The site on this target, an HTH arsR-type domain-containing protein, mixes large tryptophan rings with polar and charged side chains. A binder has to cover the greasy surfaces without leaving polar groups buried and unpaired. The candidate here is a helical minibinder of 65 residues.

Target sequence: MTRSLQIKAMASEVRLSILRYLAQAKQHFGHQWSADPETFGVCMTLIAEMLEVSQPTASRHLDILRQAGFITVRRHQKWSYCQRNEAGIQDYLAWLQQQLALPGAAAAANAASGRSPGQTAFRA

Starting binder: MPGFSPRFREMFRLKSRHFRLMVRQIRRDSPEEEQAEEIAETYAPFMAGVARNLAEDRRAQAAAQ

The predicted pose of the binder on its target:
């Protein structure tokens, strides 16, 4: 899976909203009767309805997320169910944090020393 | 639906809407000879979900009395 696919998948407010809704699947899709929305996944039909888009449009967004590794899709009978792939999302976030040169555990260690190194943070 | 809580009525409305969307998709996309079986397969779990909501509503009403 290439990082360019992941960047493309995240570059959409619609696809970000899909990921947010799926993070709270019981809250948003608790009315789903066909399968458990948390443990099995949320039916693509309900996702399309929530987004107020056509089924083909929703399917296209979901396929982009699936190809990036951010969701998994399971079929039951004729219906497709979508669930967040937390490992894929976390792997991408860790990679992105590294690419943006964000401070991490080293910055936390400095703060733990109890000194006020604020001027040090701006000297770069 | 007289005699049912607002919570049950809302859940029934949402489940029914989901059921209707699935039936509409079956009628649009599935071969005519397969539609009845697919609708029946969809109807059984839909009614099981409604039955669970009704049981929950009855327990909530009993606890409030």
């Amino acid at each position: 899976m290439t990082r360019s696919l992941q960047i493309k998948a995240m570059a959409s407010e619609v696809r970000l909203s899909i990921l947010r809704y799926l993070a709270q699947a019981k809250q948003h899709f608790g009315h789903q009767w066909s399968a458990d929305p948390e443990t099995f996944g949320v039916c693509m039909t309900l996702i399309a309805e929530m987004l107020e888009v056509s089924q083909p449009t929703a399917s296209r967004h979901l396929d982009i997320l699936r190809q990036a590794g951010f969701i998994t899709v399971r079929r039951h009978q004729k219906w497709s169910y979508c669930q967040r792939n937390e490992a894929g999302i976390q792997d991408y976030l860790a990679w992105l944090q590294q690419q943006l040169a964000l401070p991490g555990a080293a910055a936390a260690a400095n703060a733990a020393s109890g000194r006020s190194p604020g001027q040090t943070a701006f000297r770069a | 639906m007289p005699g049912f809580s607002p919570r049950f009525r809302e859940m029934f409305r949402l489940k029914s809407r989901h059921f209707r969307l699935m039936v509409r998709q079956i009628r649009r996309d599935s071969p005519e000879e397969e539609q009845a079986e697919e609708i029946a397969e969809t109807y059984a779990p839909f009614m099981a979900g409604v039955a669970r909501n009704l049981a929950e509503d009855r327990r909530a009403q009993a606890a409030a009395q």

Every structure and outcome described here is computed, and none is measured. Each design adds mutations to the baseline, meaning the best binder so far, and is compared with it.

## Design 1: Gln25Glu/Gly49Ser

Q: In the binder, Gln25 on helix 1 rests against target Trp79, and Gly49 on helix 2 grazes target Trp33. What does Gln25Glu/Gly49Ser do to binding?

A: It strengthens predicted binding, and both mutations enter the baseline. Glu25 keeps the Trp79 contact and hydrogen-bonds to target Thr45 and Gln55, while Ser49 settles against Trp33. Binder His18 also reaches target Gln32, although binder Lys15 loses its hydrogen bond to the backbone of target His31. The new polar bonds, the closer packing, or both may explain the gain.

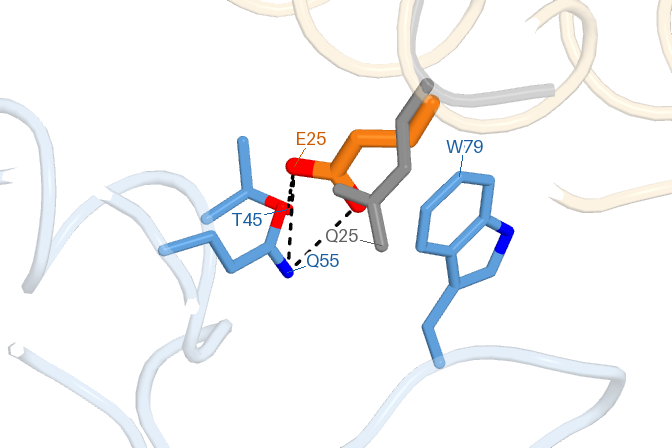
Gln25Glu, with the old side chain in gray, the new one in orange, and target Thr45, Gln55 and Trp79 in blue. The close-ups each come from a single predicted structure, whose polar contacts are dashed; the description keeps to bonds found in a majority of the models.

## Design 2: Phe46Arg

Q: Binder Phe46, on helix 2, lies against target Trp33. Does the Phe46Arg variant bind more tightly or more loosely than the baseline?

A: Far more loosely, the prediction says, and no reliable bound arrangement emerges. A flexible, charged side chain probably substitutes poorly for a nonpolar ring here.

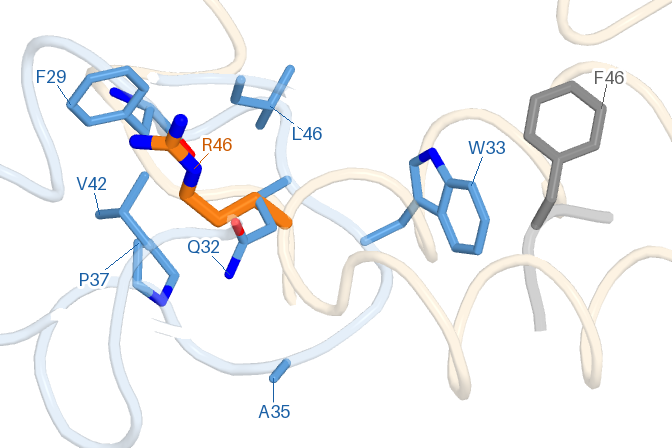
Phe46Arg overlaid on the baseline pose, near target Gln32 and Trp33.

## Design 3: Phe19Leu/Glu25Leu

Q: Binder Phe19, on helix 1, touches target Trp33, and binder Glu25 hydrogen-bonds to target Thr45 and Gln55. Would Phe19Leu/Glu25Leu bind less well?

A: Yes, it is predicted to bind much less well, and its placement is uncertain. Leucine offers neither an aromatic face nor side-chain hydrogen bonds, so either mutation could be responsible.

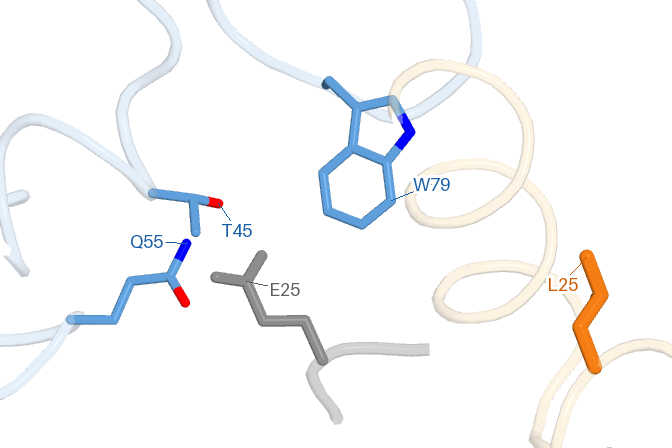
Glu25Leu overlaid on the baseline pose, with target Thr45, Gln55 and Trp79.

## Design 4: Leu21His

Q: Binder Leu21, on helix 1, sits against target Thr45 and Glu49. Does Leu21His make the binder stickier?

A: No, it is modelled as less sticky. His21 touches Thr45 but not Glu49. Packing is also lost between binder His18 and target Gln32, and between binder Glu25 and Thr45. A flat, polar ring seems to fit this space less well than branched leucine.

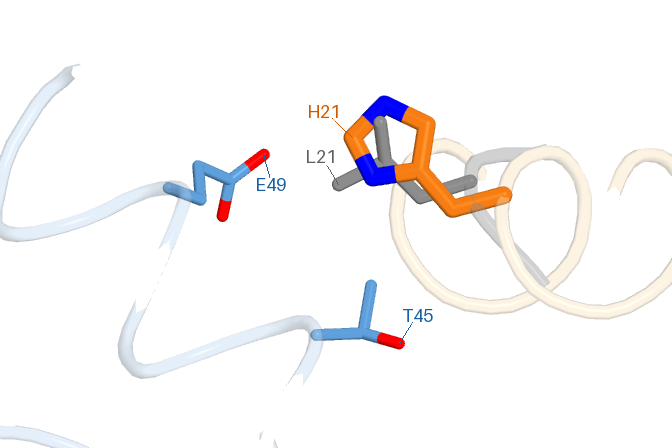
Leu21His beside target Thr45 and Glu49.

## Design 5: His18Tyr

Q: Binder His18, on helix 1, contacts target Gln32, Trp33 and Leu46, and hydrogen-bonds to Trp33. True or false: His18Tyr would cost some binding.

A: False; predicted binding improves, and Tyr18 joins the baseline. It keeps those neighbours, adds target Ser34 and Cys43, and hydrogen-bonds to Ser34 instead of Trp33. The longer side chain likely fills more of the site while bringing its hydroxyl to a polar partner.

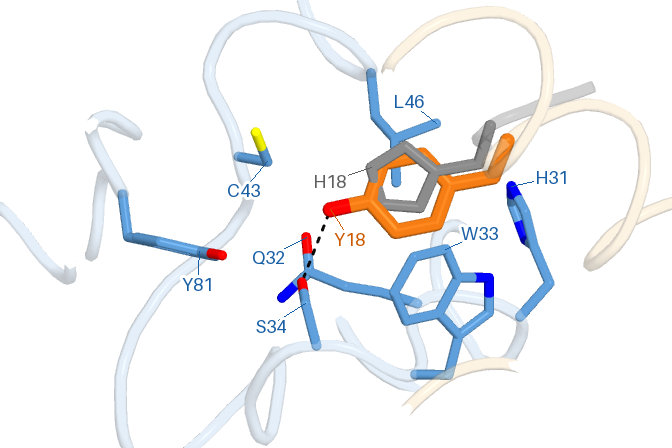
His18Tyr among target Gln32, Trp33, Ser34, Cys43 and Leu46.

## Design 6: Met22Val

Q: Binder Met22, on helix 1, spans target Trp33 and Trp79. If Met22Val were made, would binding suffer?

A: Yes, computed binding suffers greatly. Val22 touches only Trp79, the binder shifts, and its Tyr18 loses target Cys43. Valine is probably too short to bridge the two rings.

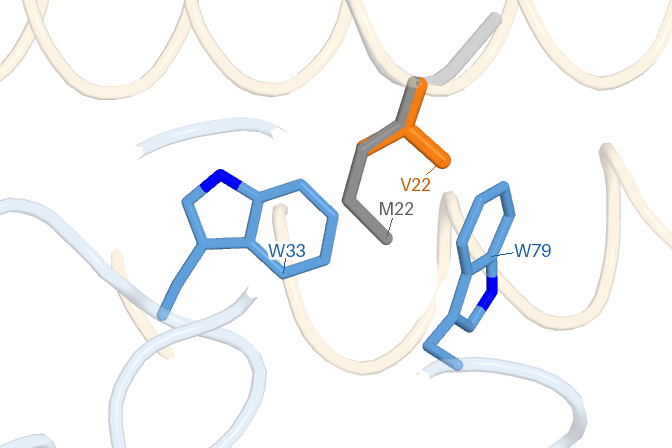
Met22Val with target Trp33 and Trp79.

## Design 7: Ile26Val/Phe46Asp

Q: Binder Ile26, on helix 1, meets target Trp79, and binder Phe46 meets target Trp33. What does Ile26Val/Phe46Asp do to binding?

A: It sharply weakens predicted binding, leaving no dependable model of the complex. Burying a carboxylate against tryptophan is likely costly, though the shorter side chain at position 26 may contribute.

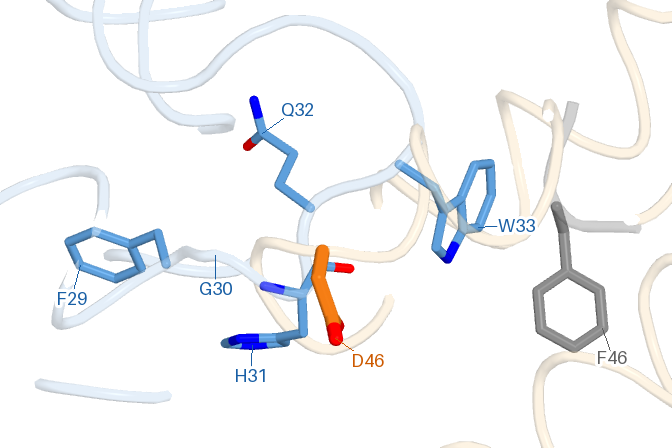
Phe46Asp overlaid on the baseline pose, near target His31, Gln32 and Trp33.

## Design 8: Tyr18Thr/Glu25Met

Q: Binder Tyr18 hydrogen-bonds to target Ser34, and binder Glu25 to target Thr45 and Gln55. Is binding tighter or looser with Tyr18Thr/Glu25Met?

A: It is expected to be far looser, and the binder finds no well-defined position. Threonine lacks tyrosine's reach and methionine lacks glutamate's carboxylate, so either loss could matter.

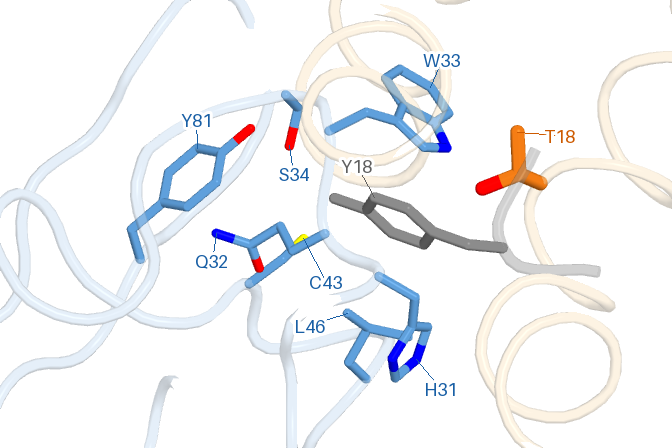
Tyr18Thr overlaid on the baseline pose, with target Trp33, Ser34 and Leu46.

## Design 9: Phe46Val

Q: The ring of binder Phe46 leans on target Trp33. Would the Phe46Val variant bind less well than the baseline?

A: Yes, far less well by prediction, with no trustworthy bound structure. Valine is nonpolar too, which suggests that this position needs size or ring shape as well as greasiness.

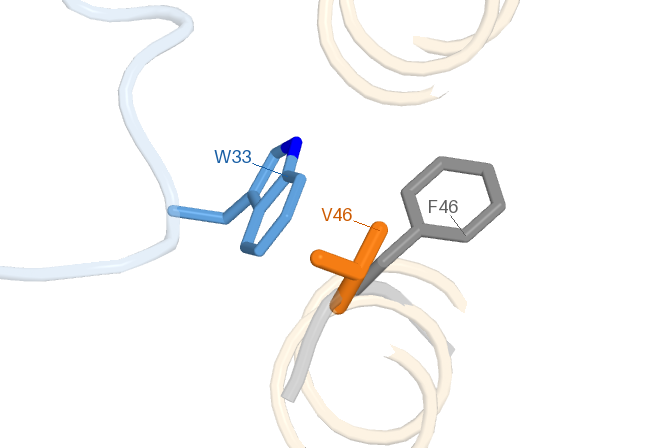
Phe46Val overlaid on the baseline pose, beside target Trp33.

## Design 10: Lys15Met/Phe46Tyr

Q: Binder Lys15, on helix 1, lies along target His31 and Trp33, and its backbone hydrogen-bonds to Trp33, which binder Phe46 also touches. Does Lys15Met/Phe46Tyr make the binder stickier?

A: No, it is predicted to be much less sticky, and its contacts cannot be assigned. The added hydroxyl may not fit, or the lost charge may matter; the pair does not separate these explanations.

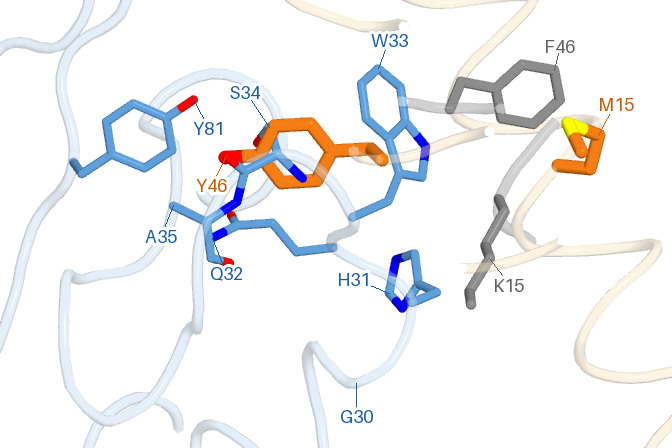
Lys15Met/Phe46Tyr overlaid on the baseline pose, near target His31 and Trp33.

## Design 11: Tyr18Trp/Ile26Trp

Q: Binder Tyr18 nestles among target Gln32, Trp33, Ser34, Cys43 and Leu46, while binder Ile26 touches target Trp79. True or false: Tyr18Trp/Ile26Trp would cost some binding.

A: True; the computed loss is large, and no convincing complex forms. Either bulky indole might crowd the interface, and Trp18 also lacks the hydroxyl that tyrosine can offer Ser34.

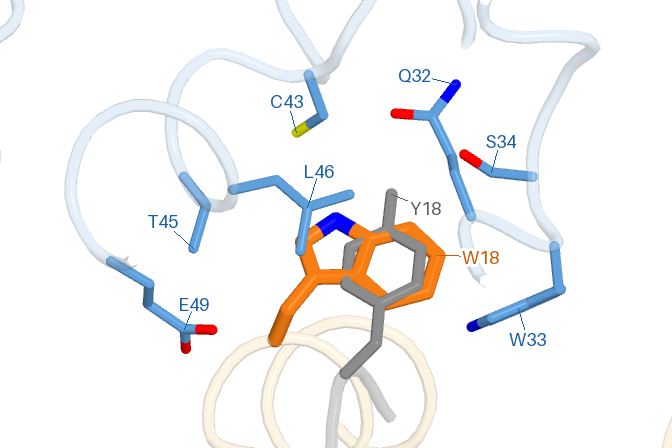
Tyr18Trp among target Trp33, Ser34, Cys43 and Leu46.

## Design 12: Thr42Ile

Q: Binder Thr42, on helix 2, contacts target Trp33. If Thr42Ile were made, would binding suffer?

A: No, modelled binding improves, and Ile42 is carried into the baseline. It touches target Trp79 as well as Trp33. Trading a hydroxyl for a longer hydrocarbon branch plausibly covers the two rings better.

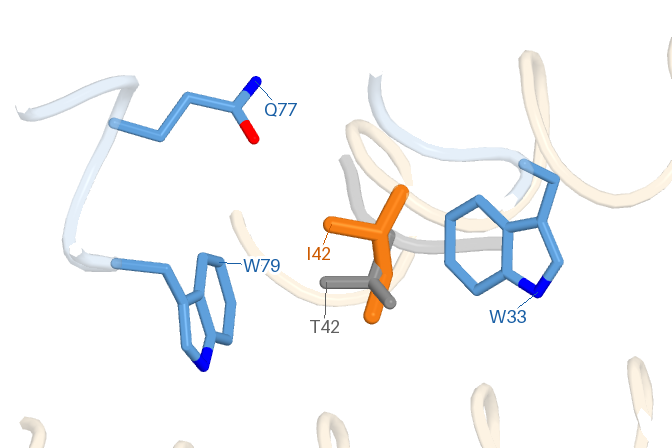
Thr42Ile with target Trp33, Gln77 and Trp79.

## Design 13: Arg17Tyr

Q: Binder Arg17, on helix 1, forms a salt bridge with target Glu49. What does Arg17Tyr do to binding?

A: It greatly weakens predicted binding, and where the binder sits becomes unclear. The likely cause is that neutral tyrosine cannot replace the charge pairing.

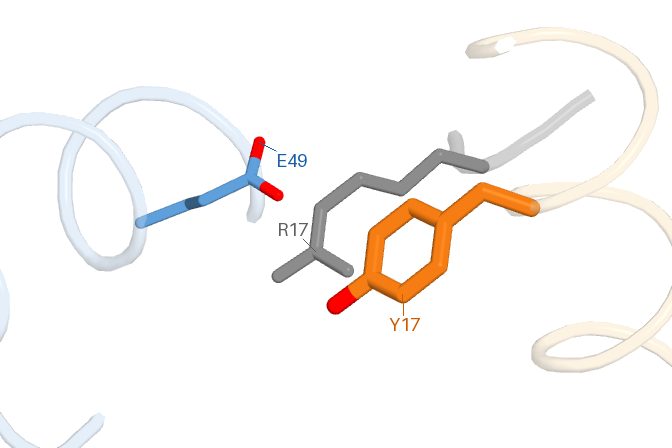
Arg17Tyr overlaid on the baseline pose, beside target Glu49.

## Design 14: Met11Asn

Q: Binder Met11, on helix 1, rests on target His31. Does the Met11Asn variant hold the target more tightly or more loosely?

A: Much more loosely, by prediction. Asn11 makes no consistent contact with the target, probably because it is too short and polar to cover the histidine ring.

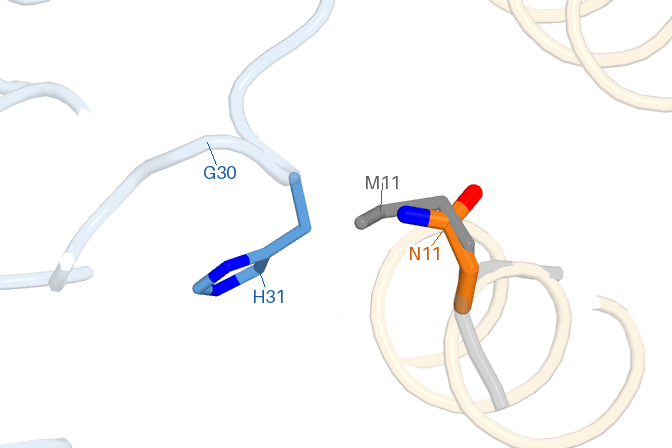
Met11Asn near target Gly30 and His31.

## Design 15: Tyr18Phe/Glu25Val

Q: In the current baseline, binder Tyr18 hydrogen-bonds to target Ser34, and binder Glu25 to target Thr45, Gln55 and Trp79. Would Tyr18Phe/Glu25Val bind less well?

A: Yes, expected binding falls steeply, and the variant cannot be placed reliably. Both mutations remove hydrogen-bonding groups, which suggests that at least one of those groups matters.

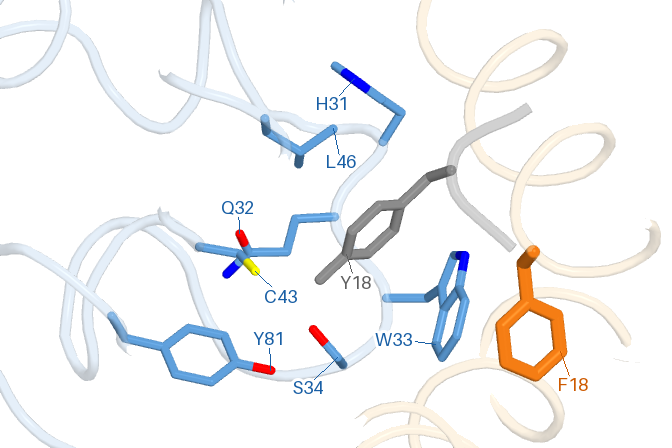
Tyr18Phe overlaid on the baseline pose, with target Trp33, Ser34 and Cys43.

## Design 16: Arg27Leu

Q: Binder Arg27, on helix 1, has no lasting contact with the target. Does Arg27Leu make the binder stickier?

A: No, it is predicted to be about equally sticky, so the baseline keeps Arg27. Leu27 does not engage the target either, which probably explains the tolerance.

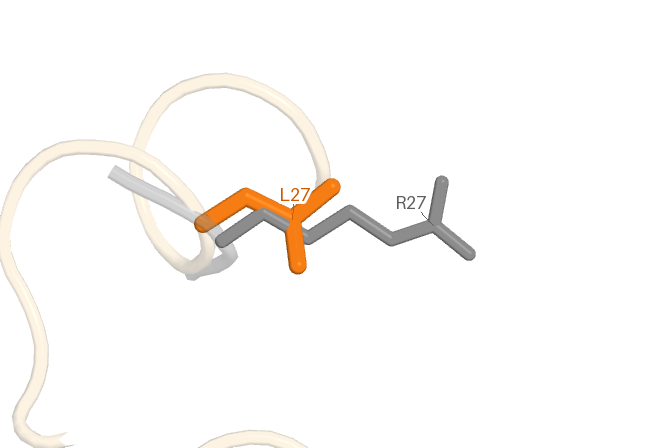
Arg27Leu, with no target residue near enough to draw.

## Design 17: Asp29Gln

Q: Binder Asp29, at the end of helix 1, only brushes target Lys78. True or false: Asp29Gln would cost some binding.

A: True, and the predicted cost is large. Gln29 skims target Trp79 and the binder shifts. Its Lys15 loses the backbone hydrogen bond to target Trp33, its Tyr18 leaves target Cys43, and its Glu25 loses the hydrogen bond to target Thr45. Attraction between Asp29 and Lys78 may help align the binder, but so faint a contact does not by itself explain the result.

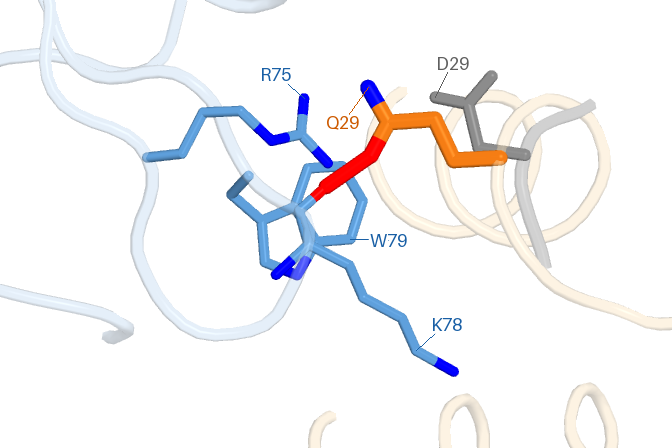
Asp29Gln near target Arg75, Lys78 and Trp79, with the baseline binder overlaid on the variant's pose.

## What this target wants from a binder

The best design carries His18Tyr/Gln25Glu/Thr42Ile/Gly49Ser. It is predicted to bind far better than the starting binder, and its interface is modelled with confidence.

Final binder: MPGFSPRFREMFRLKSRYFRLMVREIRRDSPEEEQAEEIAEIYAPFMASVARNLAEDRRAQAAAQ

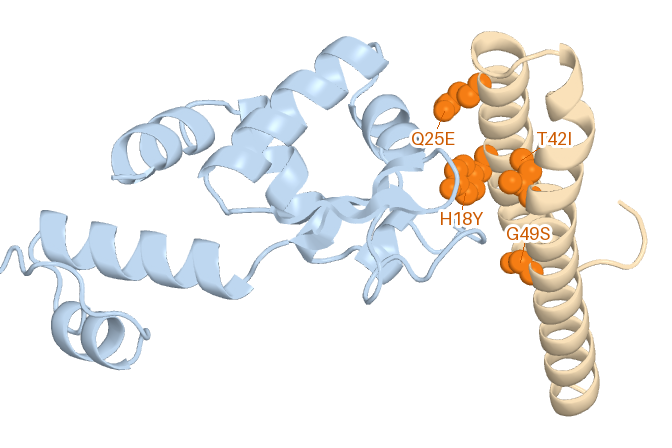
The final complex, with the target in pale blue, the binder in pale orange and the mutated side chains as orange spheres.

The predictions favor a largely nonpolar cover over target Trp33 and Trp79, built from both binder helices. Long hydrophobic side chains, binder Met22 and Ile42, reach both rings. Binder Phe19, Pro45, Phe46 and Ser49 gather around Trp33, and binder Ile26 meets Trp79. At position 46, phenylalanine is favored over both arginine and valine. Binder Met11, Leu14 and Lys15 extend the cover to target His31.

Around this core, the predictions favor matched polar groups: binder Tyr18 for broad packing and a hydrogen bond to target Ser34, and positively charged binder Arg17 for target Glu49, with nonpolar binder Leu21 alongside. Binder Glu25 appears to suit target Thr45 and Gln55, although it is never changed alone.

The changes to avoid, on these predictions, are shortening the side chains that cover the target's rings, making packing positions polar or charged, and removing partners for the target's polar groups. Peripheral residues also deserve care, since binder Asp29 is favored over glutamine despite hardly meeting the target.